# Side-chain swaps in a minibinder against an InsJ-like helix-turn-helix protein

## The starting design

The starting design was an 81-residue minibinder with a helix and four strands, set against the insertion element IS150 protein InsJ-like helix-turn-helix domain-containing protein from Flavobacteriales. All structures and binding effects here were computed, not measured, and may be mistaken.

Target sequence: MEHKRPDYKRIYNDIIAEKYPHKSADCQGILEKKELSVLDIIKLNTLIFDNKDKETKVFNNRHRSYNKSGILEILDYQKKNKLNNTEVASHFNLSRSTITKWKKLFLQTRV

Starting binder: SLSDDELYELARQSTELLARLGLPDYRVTSIVRIPPDPEDAGLPDYEQEPTPVVFFRRRDGSELIVERDRRGEFIIIFLNQ

The two are predicted to dock like this:
């Protein structure tokens, strides 16, 4: 897998431009710095996403949460019941591509 | 194939999602492209494209991953369990 260091200015400028343009002035001092520290990033999150913002209702927030052990249990269930990726995905109401991604993330092939 | 624009779209959406869920102290640490599985070789070309995942960390060392399945649903994976 290829890991890339994030361009934080791009991430946060994109967030502000798309949905939080009213926060631009509050964040400008931080975003103009040559480099952003961990504390700068935490402060940006606090400034942009404070609880006073009322305009997030149209964003699709559908999500599910898992932990690593729960994922490994699902993949073990697949193996024990001899299910293919489509079958285990259907059983757990997931997409087949999600099962593929989980295998690559958590069951990395040893030669 | 994934462009950088698609990767950063997920990073942006994931950052907002976590903030809405009360987890704004997580920050993006890396963006990863997950290659297709050989098991997918018989599927249409769009199923053969790398897909993005975004890694997040907060100051106490906790980590999580955000991904989106092809149906558009976000999946959050807590790695410290």
């Amino acid at each position: 897998m290829e890991h890339k260091r994030p361009d934080y200015k791009r991430i946060y400028n994109d967030i502000i431009a798309e949905k939080y343009p009213h926060k631009s002035a509050d964040c400008q001092g931080i975003l103009e710095k040559k480099e952003l520290s961990v504390l700068d990033i935490i402060k940006l999150n606090t400034l942009i996403f404070d609880n006073k913002d009322k305009e997030t209702k149209v964003f699709n927030n559908r999500h599910r949460s898992y932990n690593k052990s729960g994922i490994l249990e699902i993949l073990d269930y697949q193996k024990k019941n001899k299910l293919n990726n489509t079958e285990v995905a259907s059983h757990f109401n997931l997409s087949r591509s999600t099962i593929t991604k989980w295998k690559k993330l958590f069951l990395q092939t040893r030669v | 194939s994934l462009s950088d624009d698609e990767l950063y779209e997920l990073a942006r959406q994931s950052t907002e999602l976590l903030a809405r869920l009360g987890l704004p102290d997580y920050r993006v640490t890396s963006i990863v492209r997950i290659p297709p599985d050989p098991e997918d070789a018989g599927l249409p070309d769009y199923e053969q494209e790398p897909t993005p995942v975004v890694f997040f960390r907060r100051r106490d060392g906790s980590e999580l991953i955000v991904e989106r399945d092809r149906r558009g649903e976000f999946i959050i994976i807590f790695l410290n369990q």

The binder's helix lay across target Ile11, Ile15 and Phe49, and its first strand followed the target's N-terminus. Its fourth strand paired with the target backbone from Arg62 to Lys68, while acidic side chains met target Arg96 and Lys101. Each swap was made on the running best, initially this design.

## Tyr8Ile

Binder Tyr8, in the helix, hydrogen-bonded to the backbone of target Asp7 and rested against Asp7, Arg10 and Ile11. As a variant of the running best, Tyr8Ile was predicted to be a weaker binder. Isoleucine held no steady contact, the pose shifted, and neighboring helix contacts disappeared. The long, hydroxyl-tipped ring probably anchored this end of the helix.

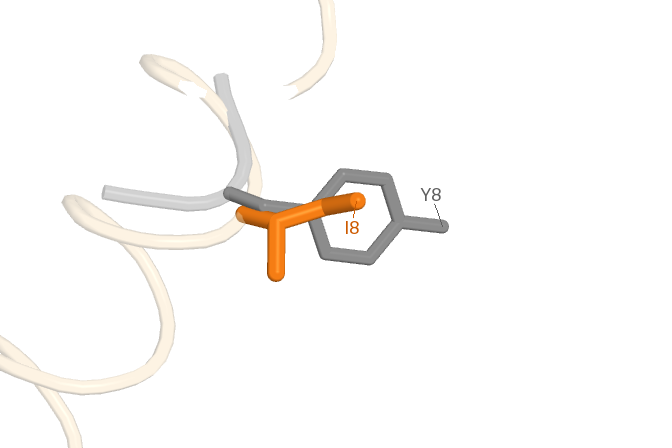
Tyr8Ile, with the old binder laid onto the new pose (old side chain gray, new orange); target residues, blue in close-ups, are too distant to appear. The close-ups each come from a single predicted structure, whose polar contacts are dashed; the discussion ignores those that don't recur across predictions.

## Glu47Ala

Binder Glu47, in a loop, formed a salt bridge with target Arg96. The bottom line on Glu47Ala was poorer predicted binding. Alanine made no lasting contact, and binder contacts with target Trp102, Lys104 and Leu105 also lapsed. The charge pair may have steadied this region.

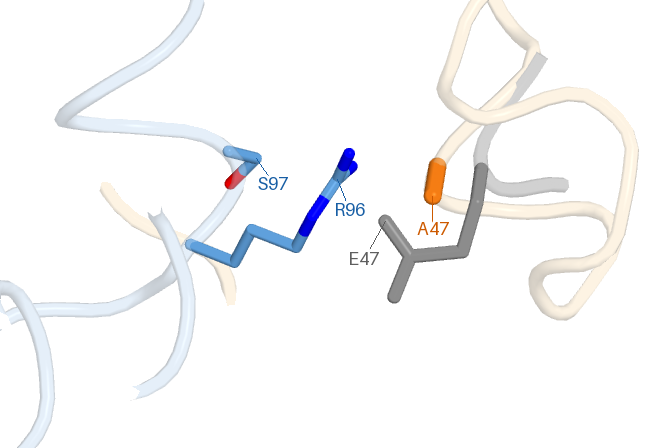
Glu47Ala with target Arg96 and Ser97.

## Phe74Pro

Binder Phe74, in the fourth strand, made backbone hydrogen bonds with target Arg62 and Arg64 and touched His63. The Phe74Pro variant was modelled as a weaker binder than the running best. Only the Arg62 bond was lost at this position, though neighboring binder Glu73 also lost its Arg64 salt bridge. Proline has no amide hydrogen to donate, which likely frayed the strand pairing.

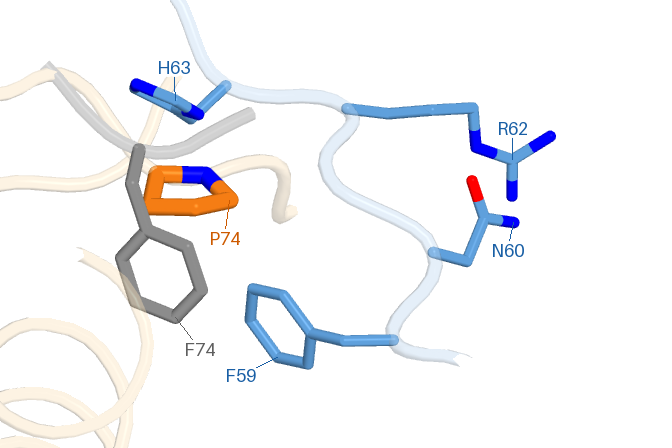
Phe74Pro with target Phe59, Asn60, Arg62 and His63.

## Leu79Ser

Binder Leu79, just past the fourth strand, leaned on target Phe106. Leu79Ser was expected to be as effective a binder as the running best and was not kept. Serine still touched Phe106, suggesting that leucine's bulk added little.

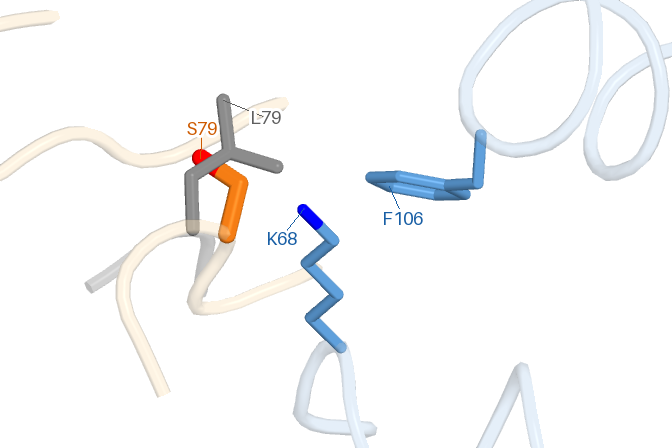
Leu79Ser with target Lys68 and Phe106.

## Asp40Asn

Binder Asp40, in a loop, formed a salt bridge with target Arg96. For Asp40Asn, the prediction was improved binding, and it became the running best. Asparagine hydrogen-bonded to Arg96 instead, and binder Asp69 gained contacts with target Ser95. With binder Glu47 already pairing with Arg96, another negative charge may have been unnecessary, although the contacts left the gain unclear.

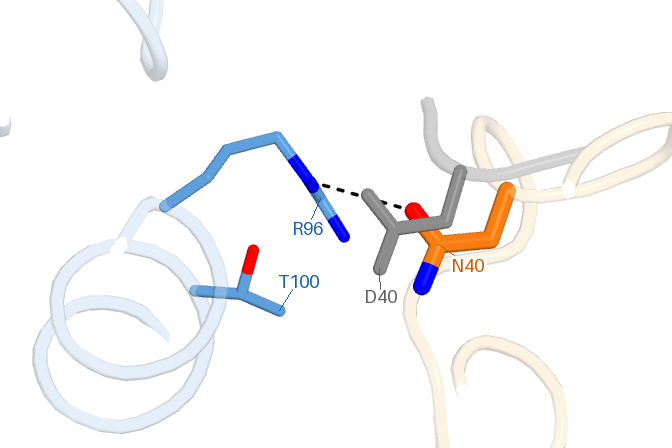
Asp40Asn with target Arg96 and Thr100.

## Glu47Leu

Binder Glu47 still formed its salt bridge with target Arg96. The Glu47Leu variant was computed to bind more weakly than the running best. Leucine only grazed Arg96, and binder Ile34 and Pro35 lost contact with target Lys104. Since small and large nonpolar replacements both fell short, the carboxylate was probably what mattered.

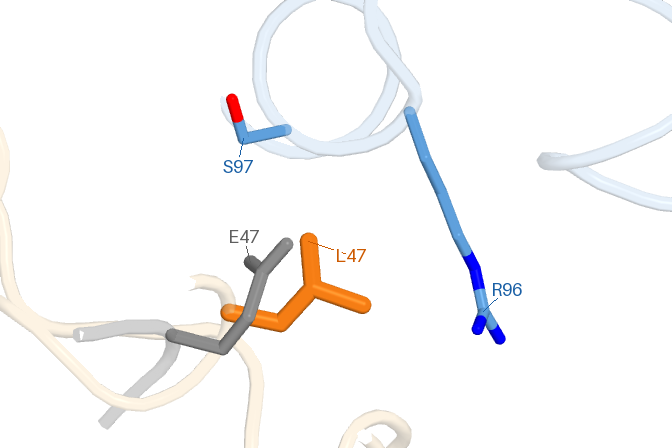
Glu47Leu with target Arg96 and Ser97.

## Leu43Pro

Binder Leu43, in the same loop, only brushed target Arg96. As a variant of the running best, Leu43Pro was an equally effective binder in the model and was set aside. Proline made no consistent contact, but there had apparently been little to lose.

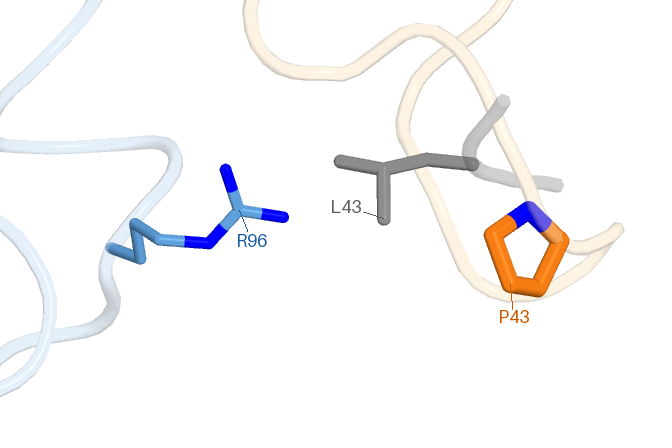
Leu43Pro with target Arg96.

## Arg27Val

Binder Arg27, in the first strand, lay against target Val38 and Ile41. The computed result for Arg27Val was improved binding, making it the running best. Valine nestled against target Tyr8, Ile41 and Ile42. A compact, strand-favoring hydrophobic residue likely suited this nonpolar patch better than an arginine whose charge had no partner there.

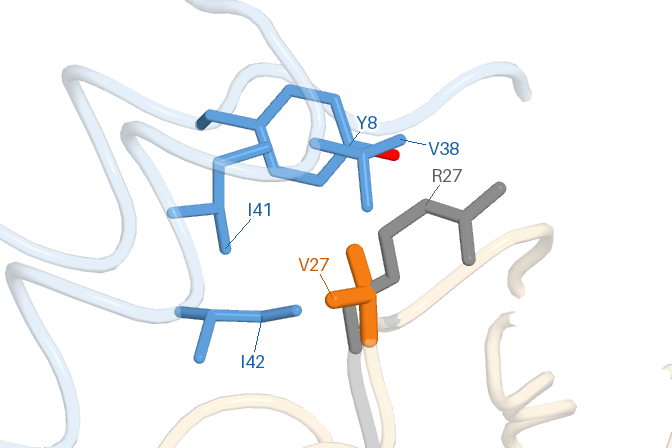
Arg27Val with target Tyr8, Val38, Ile41 and Ile42.

## Phe78Tyr

Binder Phe78, ending the fourth strand, touched target Ser65 and made backbone hydrogen bonds with Tyr66 and Lys68. The Phe78Tyr variant was essentially no different from the running best in predicted binding and was not retained. The same contacts persisted, and the added hydroxyl apparently found no partner.

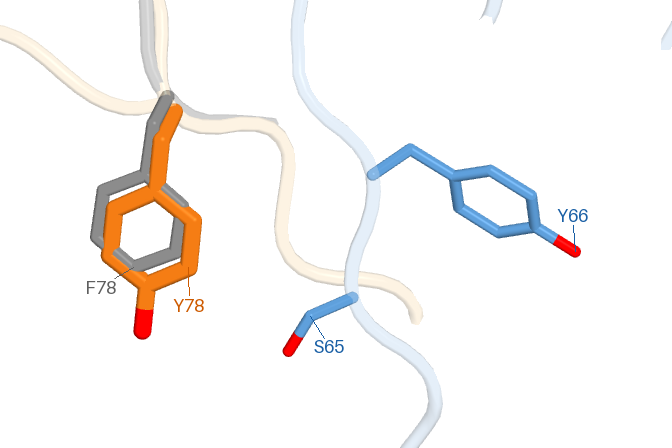
Phe78Tyr with target Ser65 and Tyr66.

## Glu16Leu

Binder Glu16, in the helix, formed a salt bridge with target Lys19, hydrogen-bonded to Tyr20, and touched Phe49 and Phe59. Relative to the running best, Glu16Leu was predicted to be a weaker binder. Leucine contacted target Ile15, Lys19 and Phe49, but this evidently did not make up for the lost polar bonds.

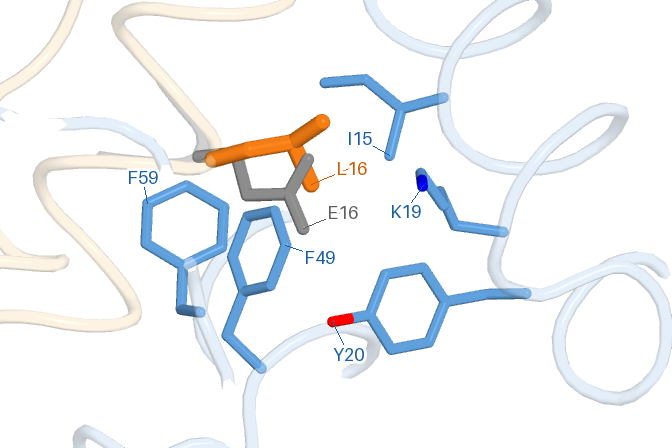
Glu16Leu with target Ile15, Lys19, Tyr20, Phe49 and Phe59.

## Ile77Gln

Binder Ile77, in the fourth strand, sat against target Ile71, Trp102 and Phe106. The bottom line on Ile77Gln was about the same predicted binding, so isoleucine stayed. Glutamine kept touching Trp102 and hydrogen-bonded to it and to target Lys101, perhaps offsetting the lost hydrophobic contact.

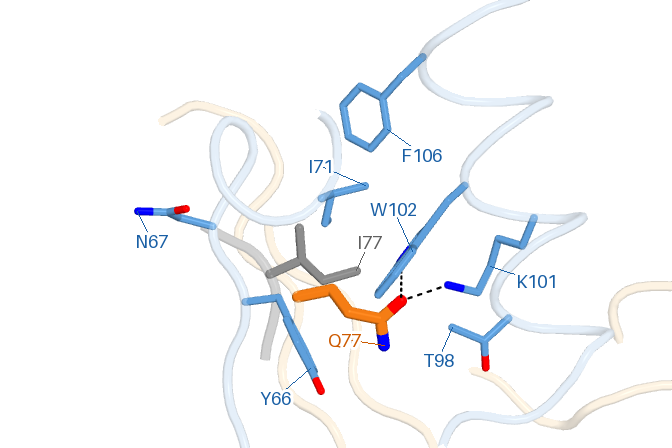
Ile77Gln with target Tyr66, Asn67, Ile71, Thr98, Lys101, Trp102 and Phe106.

## Ile75Leu

Binder Ile75, on the same face of that strand, contacted target Tyr66 and Trp102. The Ile75Leu variant was modelled as comparable to the running best in binding and was not adopted. Leucine met target Leu94 and Thr98 instead, seemingly an even exchange.

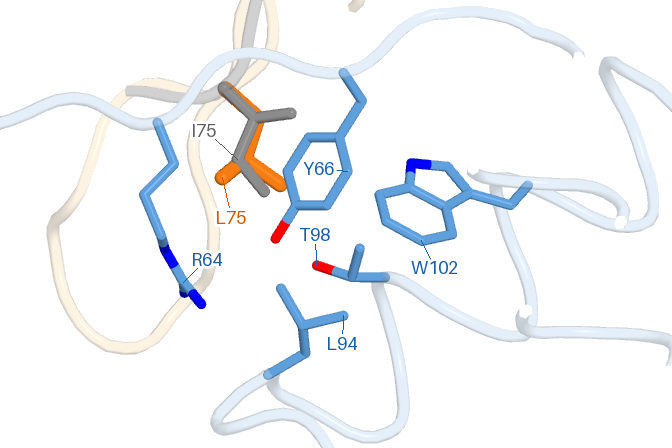
Ile75Leu with target Arg64, Tyr66, Leu94, Thr98 and Trp102.

## Gln81Asn

The binder's C-terminal Gln81 hydrogen-bonded to target Ser69. Gln81Asn was expected to bind about as well as the running best, which stood. The shorter asparagine lost that bond and only skimmed target Asn67, suggesting the terminal bond contributed little.

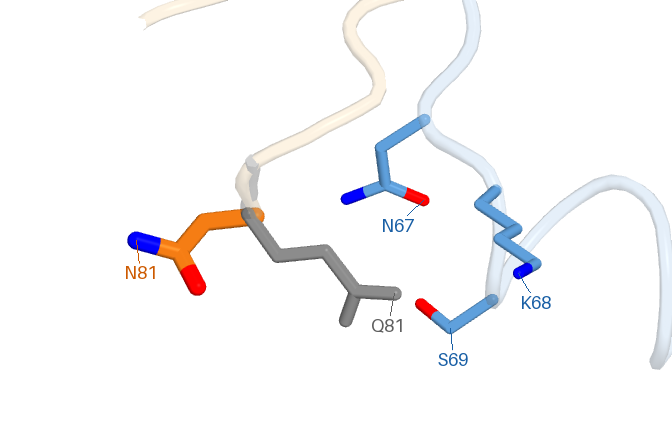
Gln81Asn with target Asn67, Lys68 and Ser69.

## Pro24Thr

Binder Pro24, in the loop after the helix, hydrogen-bonded through its backbone to target Asn45. Pro24Thr left predicted binding largely unaffected and was not carried forward. Threonine made the same bond, which presumably did not depend on the proline ring.

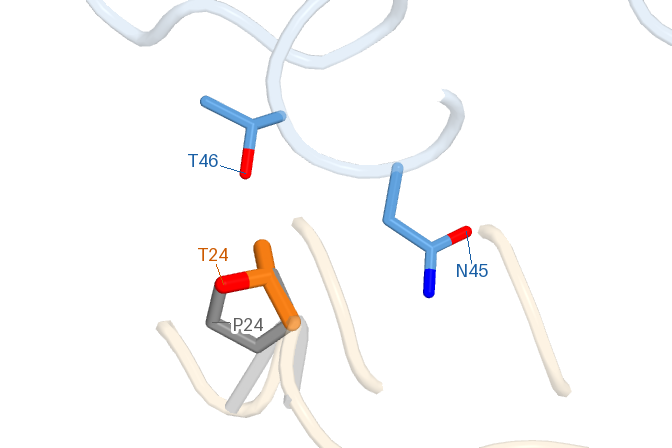
Pro24Thr with target Asn45 and Thr46.

## Arg68Trp

Binder Arg68, in the third strand, made a backbone hydrogen bond to target Lys101. The Arg68Trp variant was predicted to be a weaker binder than the running best. That bond survived, while binder Tyr8 traded target Asp7 for Asp14. The local contacts did not explain the loss.

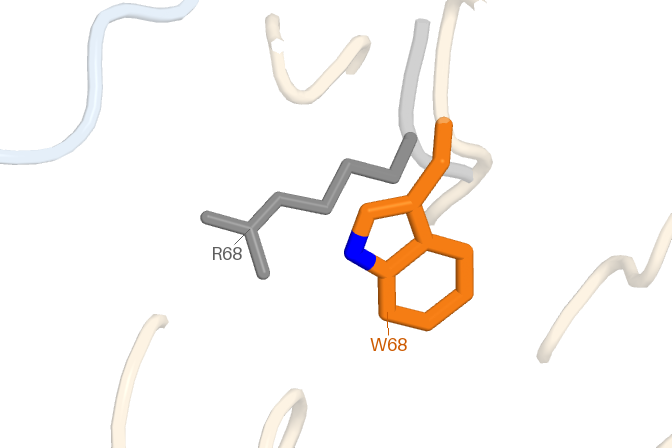
Arg68Trp, with no target residue near enough to be drawn.

## Ile76Thr

Binder Ile76, midway along the fourth strand, touched target His63 and made backbone hydrogen bonds with Arg64 and Tyr66. As a variant of the running best, Ile76Thr was computed to bind more weakly. Threonine preserved the pairing and hydrogen-bonded to target Ser65, but lost His63. Nonpolar cover here was probably worth more than the new bond.

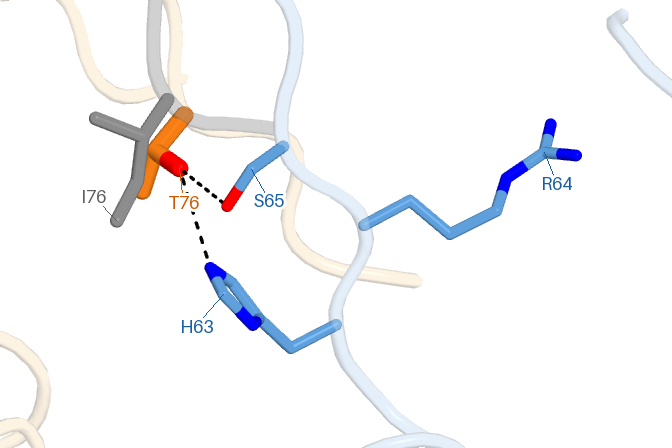
Ile76Thr with target His63, Arg64 and Ser65.

## Glu67Lys

Binder Glu67, in the third strand, formed a salt bridge with target Lys101 and hydrogen-bonded to Trp102. The modelled outcome for Glu67Lys was poorer binding. Lysine hydrogen-bonded to target Thr98 but put a positive charge beside Lys101, and the binder's Glu47 salt bridge also vanished. Turning attraction into repulsion was the likely cause.

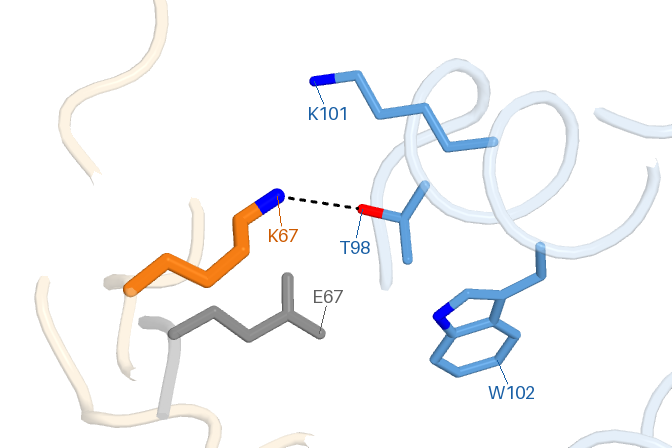
Glu67Lys with target Thr98, Lys101 and Trp102.

## Ile77Tyr

Binder Ile77 still rested on target Ile71, Trp102 and Phe106. The Ile77Tyr variant was predicted to be a stronger binder than the running best and replaced it. Tyrosine kept Ile71 and Phe106, gave up Trp102, and reached target Tyr66 and Leu105. Its broad ring probably filled this hydrophobic site more fully than either isoleucine or glutamine.

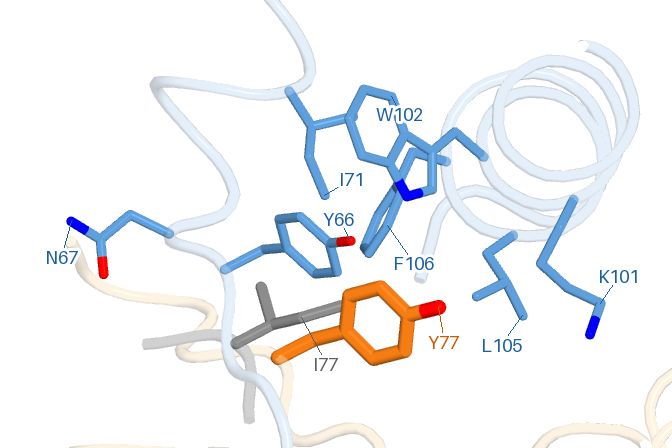
Ile77Tyr with target Tyr66, Asn67, Ile71, Lys101, Trp102, Leu105 and Phe106.

## Asp37Ser

Binder Asp37, in a loop, touched target Lys104 and Gln108. Asp37Ser was expected to be as effective a binder as the running best and was not kept. Serine hydrogen-bonded to Gln108. Aspartate had formed no salt bridge, so its charge was probably dispensable.

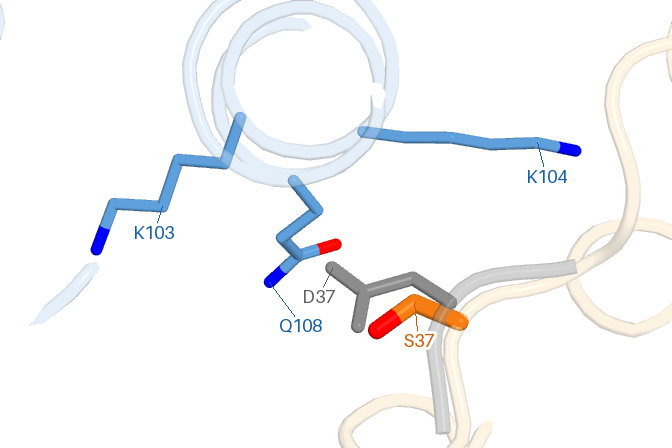
Asp37Ser with target Lys103, Lys104 and Gln108.

## The final design

The best design overall carried Arg27Val, Asp40Asn and Ile77Tyr. It was predicted to bind far better than the start, with a confidently modelled interface.

Final binder: SLSDDELYELARQSTELLARLGLPDYVVTSIVRIPPDPENAGLPDYEQEPTPVVFFRRRDGSELIVERDRRGEFIIYFLNQ

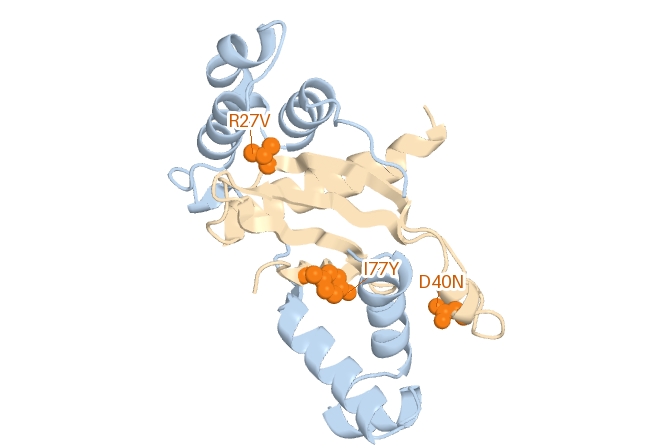
The final complex, with the target pale blue, the binder pale orange, and side chains that differ from the start as orange spheres.

## What the target wants from a binder

The predictions favored an unbroken backbone pairing with target residues 62 to 68, with no proline at binder position 74 and a nonpolar residue at 76. They also favored well-fitted hydrophobic contacts: valine at binder position 27 against target Tyr8, Ile41 and Ile42, and tyrosine at 77 against target Tyr66, Ile71, Leu105 and Phe106. On the helix, binder Tyr8 was preferred to isoleucine.

Glutamates at binder positions 16, 47 and 67 were favored opposite target Lys19, Arg96 and Lys101, whereas neutral asparagine was preferred at 40. Binder positions 24, 37, 43, 75, 78, 79 and 81 tolerated the swaps tried. The predictions argued against replacing those glutamates with nonpolar or positive residues and, for unclear reasons, against tryptophan at binder position 68.